Biochemist: The target is a YqgE/AlgH family protein from Tomitella: MTYPADGEGRQESPVAQVGPGSLLVSGTHLSEPVFRRSVIYVIENNDGGTLGMVLNRPSETPLVDGLPEWSEVCSPAKVFHLGGPVKLDGALCLGVLRRGAGIDGVDGMTRVDGRVVLIDVAADPLDVAPLVEGARIFVGYSGWTFGQLDGELLRDDWMVFTSRPGDVIAPPEVDLWASVLRRQPQPWAMLATHPIDVGRN

The starting nanobody, numbered sequentially along its chain, is: QVQLQESGGGLVQAGGSLRLSCAASGYTFSTGAMGWYRQAPGKEREFVAAITRFRVPIYADSVKGRFTISRDNAKNTVYLQMNSLKPEDTAVYYCAATSSWEGPPDYWGQGTQVTVSS

Predicted structure:
């Protein structure tokens, strides 16, 4: 993503364009393993900071080993995902509501953006299952304190796009980073051909 | 009162292996996370690995693929299997436990020395 050159007098800070349902897609210059090709779903952005969830870091731990009652509700992935380094002793669930479903009267569900909901894993999975077309469980989350994300955006560490509901439950075998970029207009779509760096490009 | 006791440290040649153990007393780990940090001489303590109460492991990039963390909730014990050791892995290894990862861990062990000779 390219910001306008100096002298244009833009009033809006980059972080002001980020809100619930935004995607932070790592820039191609980020080669560190922790950031490379990451896609972060923004849950909250306010004066206290930004809360996000890395969507494309599956673990090897099956849900049946840690939260077996959620295994049937969560699809297509049946493994925990790593949402970020903060609060690793906790888990959060992102779900996609079926069209027309509401969450009134269901404890532990909060709308994030559109059909995407945040679900407390203490909620009863039997109450959740009929409402969602899919869900994903994350351990930990990503957080930025006030001003931190602004600095990262000004350095072009992240490209900012609007999510689709399916992004939060994209199958782990999908290259989500490339998929998000490919659906954008040029010049972002061409970035989707950037090679996966596994030591061979 | 919570006590974390590390064991399994020692001297090993580069390329070798060690298995560290951390036994906990006075604390039930079925609801928390446990991990390992290390401190080399003249350096700050750094994260090595953690395992959540859901048995999800997390590793520092420097040890990924070489170290394996695991837990035995019945024994309140966490293990760190360290393979393909390098001289750079020389440090005091500390077991740590937390009920929240929003700040530094709540509890630290006394540490166990790991020395990797070239």
């Amino acid at each position: 993503m390219t910001y306008p050159a100096d002298g244009e007098g833009r009033q809006e800070s980059p972080v002001a364009q980020v809100g619930p349902g935004s995607l932070l897609v790592s820039g191609t210059h980020l080669s560190e393993p922790v950031f490379r090709r990451s896609v972060i779903y923004v849950i909250e952005n306010n004066d206290g900071g930004t809360l996000g969830m890395v969507l494309n870091r599956p673990s090897e731990t099956p849900l049946v080993d840690g939260l077996p009652e959620w295994s049937e509700v969560c699809s297509p992935a049946k493994v925990f995902h790593l949402g970020g380094p903060v609060k690793l002793d906790g888990a959060l669930c992102l779900g996609v509501l079926r069209r027309g479903a509401g969450i009134d009267g269901v404890d532990g569900m909060t709308r994030v953006d559109g059909r995407v909901v945040l679900i407390d894993v203490a909620a009863d999975p039997l109450d959740v299952a009929p409402l969602v077309e899919g869900a994903r469980i994350f351990v930990g989350y990503s957080g930025w304190t006030f001003g931190q994300l602004d600095g990262e955006l000004l350095r072009d560490d992240w490209m900012v796009f609007t999510s689709r509901p399916g992004d939060v439950i994209a199958p782990p075998e999908v290259d989500l980073w490339a998929s998000v970029l490919r659906r954008q207009p040029q010049p972002w779509a061409m970035l989707a051909t950037h090679p996966i760096d596994v030591g061979r490009n | 009162q919570v006590q974390l006791q590390e064991s399994g440290g020692g001297l090993v040649q580069a390329g070798g292996s060690l298995r560290l153990s951390c036994a906990a007393s006075g604390y039930t780990f079925s609801t928390g996370a446990m991990g390992w940090y290390r401190q080399a001489p003249g350096k700050e303590r750094e994260f090595v690995a953690a395992i959540t109460r859901f048995r999800v492991p997390i590793y520092a990039d420097s040890v990924k693929g070489r170290f394996t963390i695991s837990r035995d909730n019945a024994k309140n014990t966490v293990y760190l299997q360290m393979n393909s050791l390098k001289p750079e892995d020389t440090a005091v290894y500390y077991c740590a436990a937390t009920s929240s990862w929003e700040g530094p861990p709540d509890y630290w062990g006394q540490g166990t020395q790991v020395t990797v000779s070239s």

Structural biologist: All structures and outcomes here come from computed predictions of the interface, and no affinity is measured.

Biochemist: What does S99K, in the binder's CDR3, do?

Structural biologist: It scores below the start. Ser99 only grazes the target's Asp89. Lysine could in principle pair with that acid, but the candidate cannot be placed reliably, so no such pairing is evident.

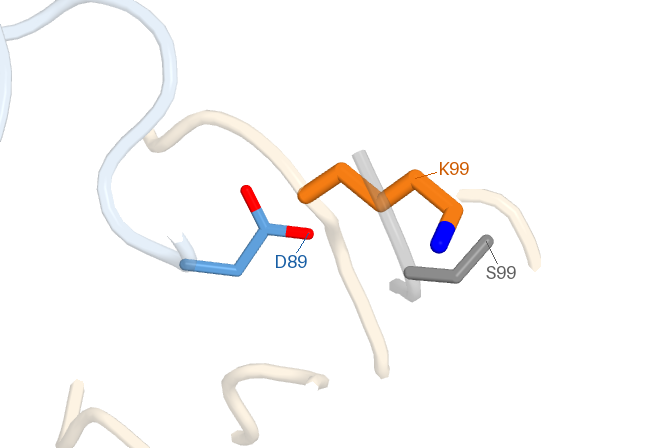
S99K is overlaid on the earlier pose near Asp89, with the old side chain gray, the new one orange and target residues blue. In every panel, a dashed line is a polar contact in that particular model; only those that persist from model to model count as bonds in the text.

Biochemist: And S99N with S100L?

Structural biologist: The modelled interface deteriorates. The binder's Ser100 has no consistent contact to lose, and the new pose is uncertain. Both side chains grow, but their effects cannot be separated.

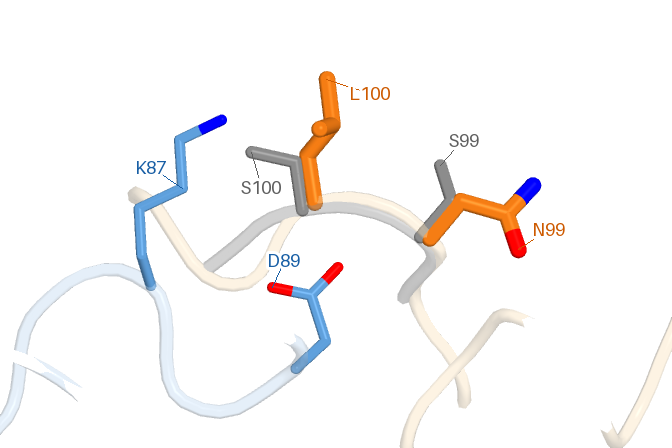
S99N and S100L are shown with the target's Lys87 and Asp89.

Biochemist: What about R53H in CDR2 with W101E in CDR3?

Structural biologist: That candidate scores far below the start, with no dependable pose. In the starting binder, Arg53 hydrogen-bonds to the backbone of the target's Asp89, and Trp101 rests against its Leu88. Histidine has less reach, and glutamate is a poor partner for leucine, so either could contribute.

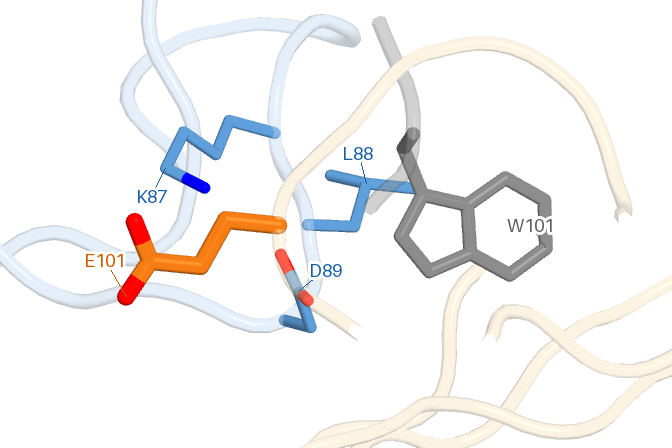
W101E is overlaid on the earlier pose beside the target's Lys87, Leu88 and Asp89.

Biochemist: How does F54Q, in CDR2, fare?

Structural biologist: It is predicted to bind much more weakly. The binder's Phe54 nestles among the target's Gly66, Leu67, Phe80, Gly90 and Ala91, while the glutamine version has no clear placement. I infer that this nonpolar patch needs a broad ring, which a flexible amide cannot replace.

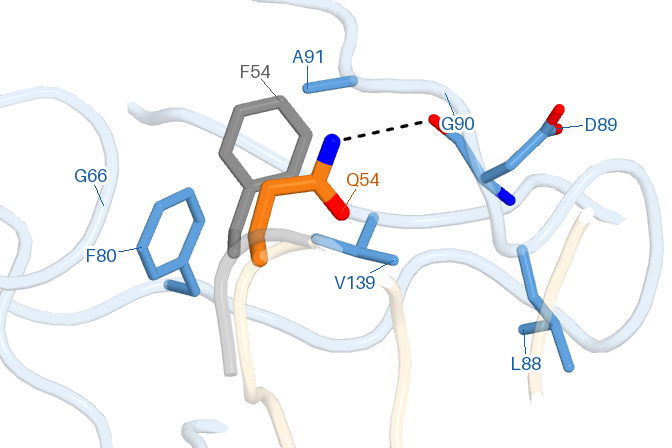
F54Q is shown among target residues including Gly66, Phe80, Gly90 and Ala91.

Biochemist: And T98V with S99I, both in CDR3?

Structural biologist: They are predicted to impair binding, so the start remains the running best. The binder's Thr98 has no lasting contact, and Ser99 only a marginal one. With the new pose unresolved, contacts cannot explain the decline.

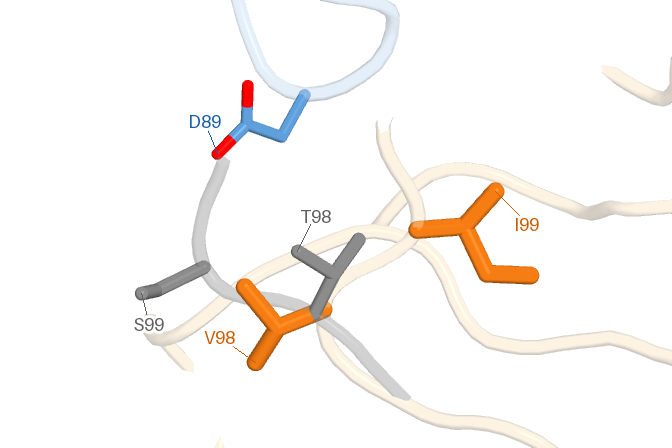
T98V and S99I are overlaid on the earlier pose near the target's Asp89.

Biochemist: What happens with F54Y and W101Y?

Structural biologist: The modelled interface improves, and this becomes the running best. The binder's Tyr54 keeps the target's Gly66, Leu67, Phe80 and Ala91, though not Gly90. Tyr101 still meets Leu88, and now lies against the target's Pro85 and forms a backbone-to-backbone hydrogen bond with it. Meanwhile, the binder's Arg53 loses its bond to Asp89. The Pro85 contacts may outweigh that loss, but neither edit can take sole credit.

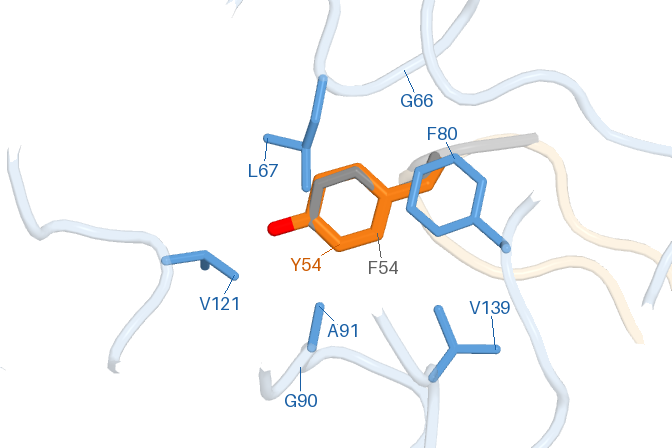
F54Y is shown with target residues including Gly66, Leu67, Phe80 and Ala91.

Biochemist: How about R53K and V56E, in CDR2?

Structural biologist: This candidate falls far below the running best and cannot be positioned with confidence. The binder's Arg53 now only brushes Asp89, whereas Val56 sits against the target's Thr61, Phe80 and Val139. Burying a charge there is the likelier problem, although the lysine could matter too.

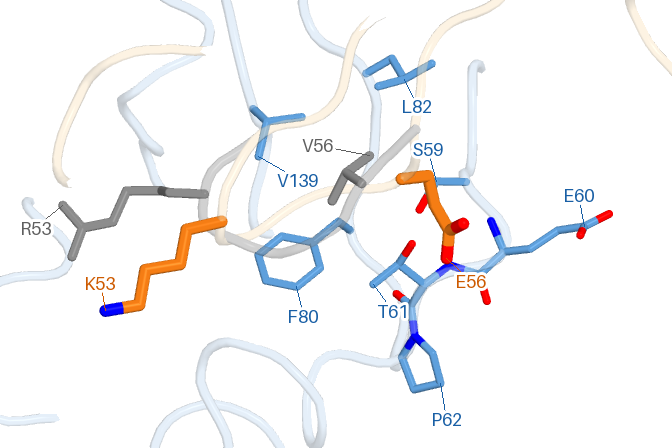
R53K and V56E are overlaid on the earlier pose, with target residues including Thr61, Phe80 and Val139.

Biochemist: What does G32S do in CDR1?

Structural biologist: It is predicted to bind more tightly and joins the running best. Glycine and serine both just skim the target's Asp89, so the contacts do not explain the gain. Serine might steady the loop by restricting its backbone.

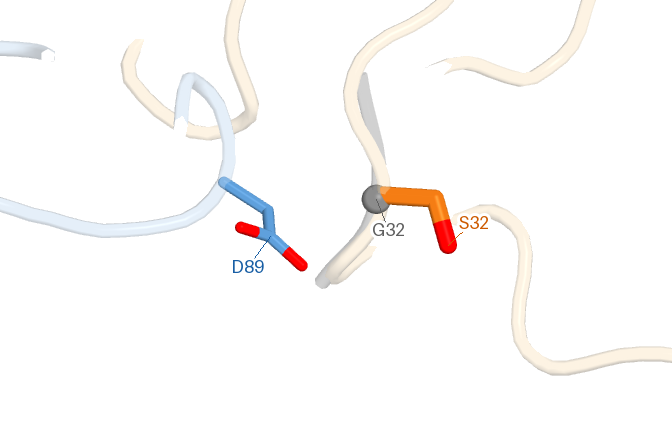
G32S is shown beside the target's Asp89.

Biochemist: And Y101W with E102Y, in CDR3?

Structural biologist: The pair scores below the running best. The binder's Trp101 retains the Pro85 hydrogen bond and the contacts with Pro85 and Leu88, and also reaches the target's Gly84. Tyr102 leans on Pro85, as Glu102 does. No lost contact accounts for the result, and the extra aromatic bulk brings no net benefit.

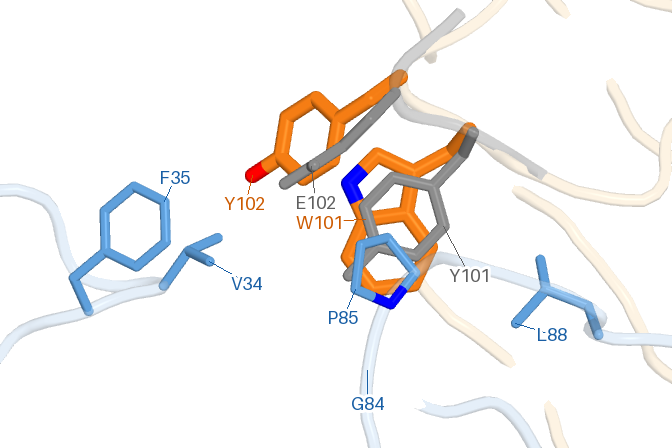
Y101W and E102Y are shown with target residues including Gly84, Pro85 and Leu88.

Biochemist: What of V56G with I58P, in CDR2?

Structural biologist: The modelled interface deteriorates sharply, leaving no trustworthy pose. In the running best, Val56 covers the target's Thr61, Phe80 and Val139, and Ile58 covers its Leu82 and Leu88. Glycine removes a side chain and proline constrains the backbone, so together they probably dismantle this hydrophobic surface.

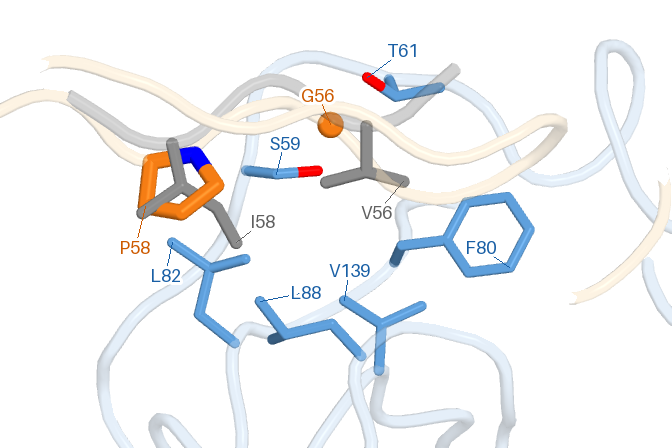
V56G and I58P are overlaid on the earlier pose near the target's Thr61, Phe80, Leu82, Leu88 and Val139.

Biochemist: How does S99Y compare?

Structural biologist: It is predicted to bind more weakly. In the running best, the binder's Ser99 makes backbone-to-backbone hydrogen bonds with the target's Lys87 and Leu88. Tyrosine keeps them and adds contact with Lys87 and Asp89, so the contacts alone give no reason for the drop. Since lysine also scores lower, a small side chain may best suit this close approach of backbones.

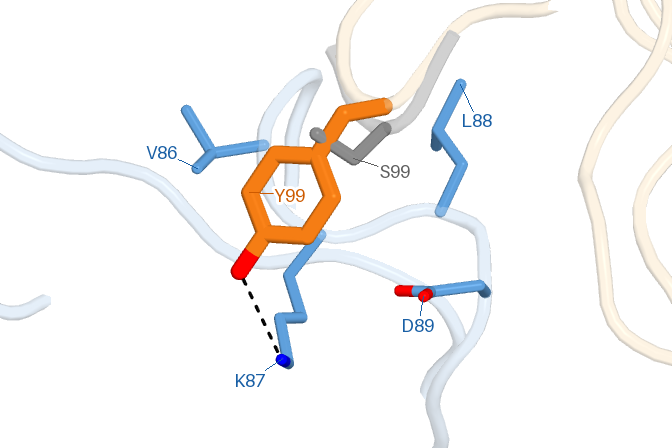
S99Y is shown with the target's Val86, Lys87, Leu88 and Asp89.

Biochemist: And A50E, in CDR2?

Structural biologist: It is predicted to impair binding severely. The binder's Ala50 lightly touches the target's Leu88, and the glutamate candidate has no settled pose. A longer, charged side chain probably crowds that leucine's hydrophobic surroundings.

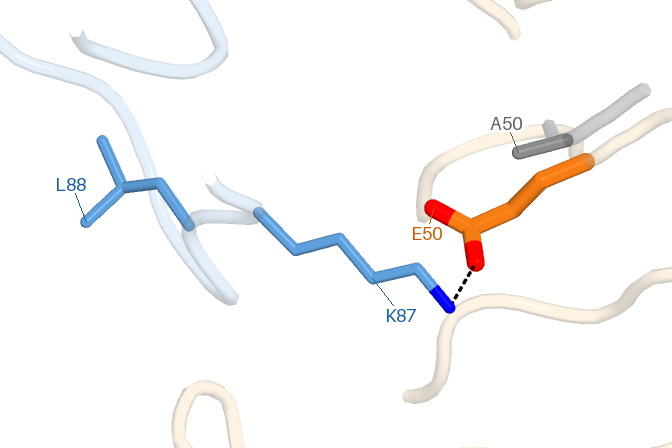
A50E is shown beside the target's Lys87 and Leu88.

Biochemist: What about Y101V?

Structural biologist: It scores below the running best. The binder's Val101 preserves both the hydrogen bond and the packing with the target's Pro85, but loses Leu88. Valine seems too short to bridge them as a ring does.

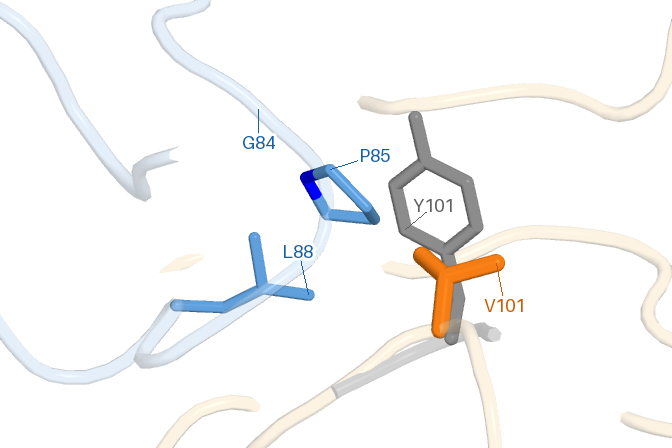
Y101V is shown with the target's Gly84, Pro85 and Leu88.

Biochemist: How do R55G in CDR2 and T98I in CDR3 fare?

Structural biologist: Together they are predicted to improve binding, and both enter the running best. The binder's Arg55 only grazes the target's Thr61 and Asp65, and glycine keeps the faint Thr61 contact. Ile98 just reaches the target's Leu88, while the binder's Arg53 gains a backbone-to-backbone hydrogen bond with that leucine. The loops may settle more favorably, but I cannot say which edit is responsible.

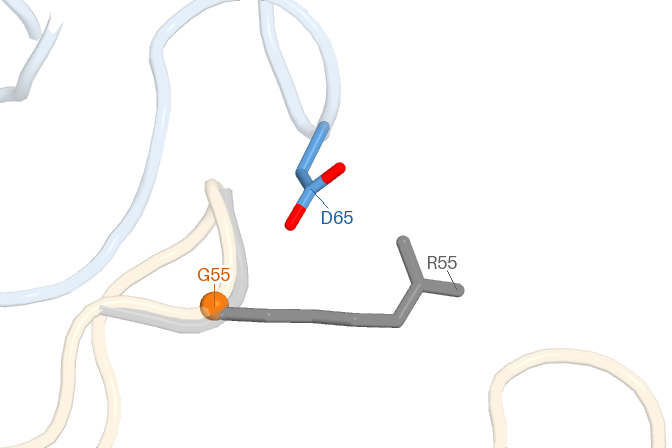
R55G is shown near the target's Asp65.

Biochemist: And Y54Q with S99I?

Structural biologist: The candidate scores far below the running best. The binder's Gln54 holds on to the target's Phe80 but loses Gly66, Leu67 and Ala91. Ile99 keeps the backbone bonds to Lys87 and Leu88 and also presses against Lys87. Given the result for F54Q alone, losing the ring is probably the main cost, though isoleucine may add to it.

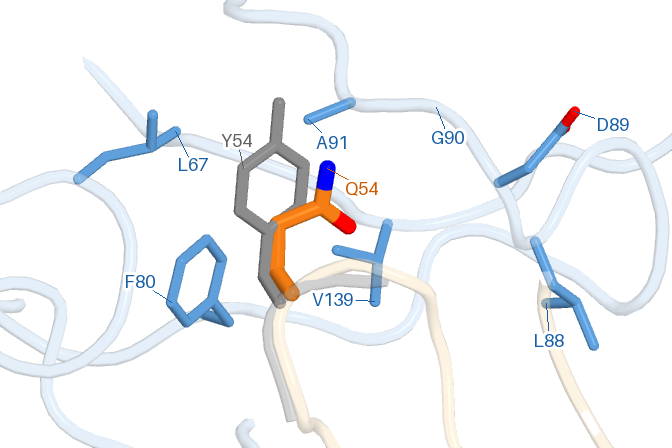
Y54Q is shown with target residues including Leu67, Phe80 and Ala91.

Biochemist: Which design is best overall?

Structural biologist: The one carrying G32S, F54Y, R55G, T98I and W101Y, which scores far above the start and has a confidently modelled interface: QVQLQESGGGLVQAGGSLRLSCAASGYTFSTSAMGWYRQAPGKEREFVAAITRYGVPIYADSVKGRFTISRDNAKNTVYLQMNSLKPEDTAVYYCAAISSYEGPPDYWGQGTQVTVSS

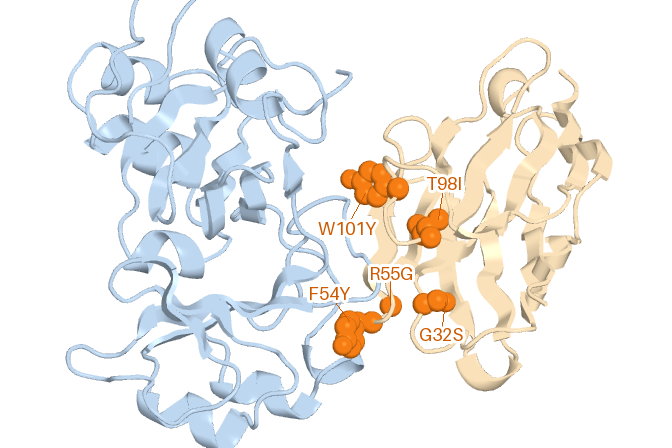
The final complex has the target in pale blue, the binder in pale orange and the side chains that differ from the start as orange spheres.

Biochemist: So what does this target want from a binder?

Structural biologist: The predictions favor hydrophobic cover combined with backbone pairing. In CDR2, that means an aromatic ring at position 54 against the target's Gly66, Leu67, Phe80 and Ala91, and branched nonpolar side chains at 56 and 58 over its Phe80, Leu82, Val139 and Leu88. That leucine is central, also meeting the binder's Ala33, Thr52 and Tyr101.

The target's loop from Pro85 to Leu88 offers backbone hydrogen bonds to the binder's Arg53, Ser99, Ser100 and Tyr101. The predictions prefer a small serine at 99 and a tyrosine at 101 that spans Pro85 and Leu88. They disfavor glutamine at 54, larger residues at 99, valine at 101 and glutamate at 50. From paired edits, they also caution against charge at 56 or 101, and against stripping the hydrophobic side chains from 56 and 58.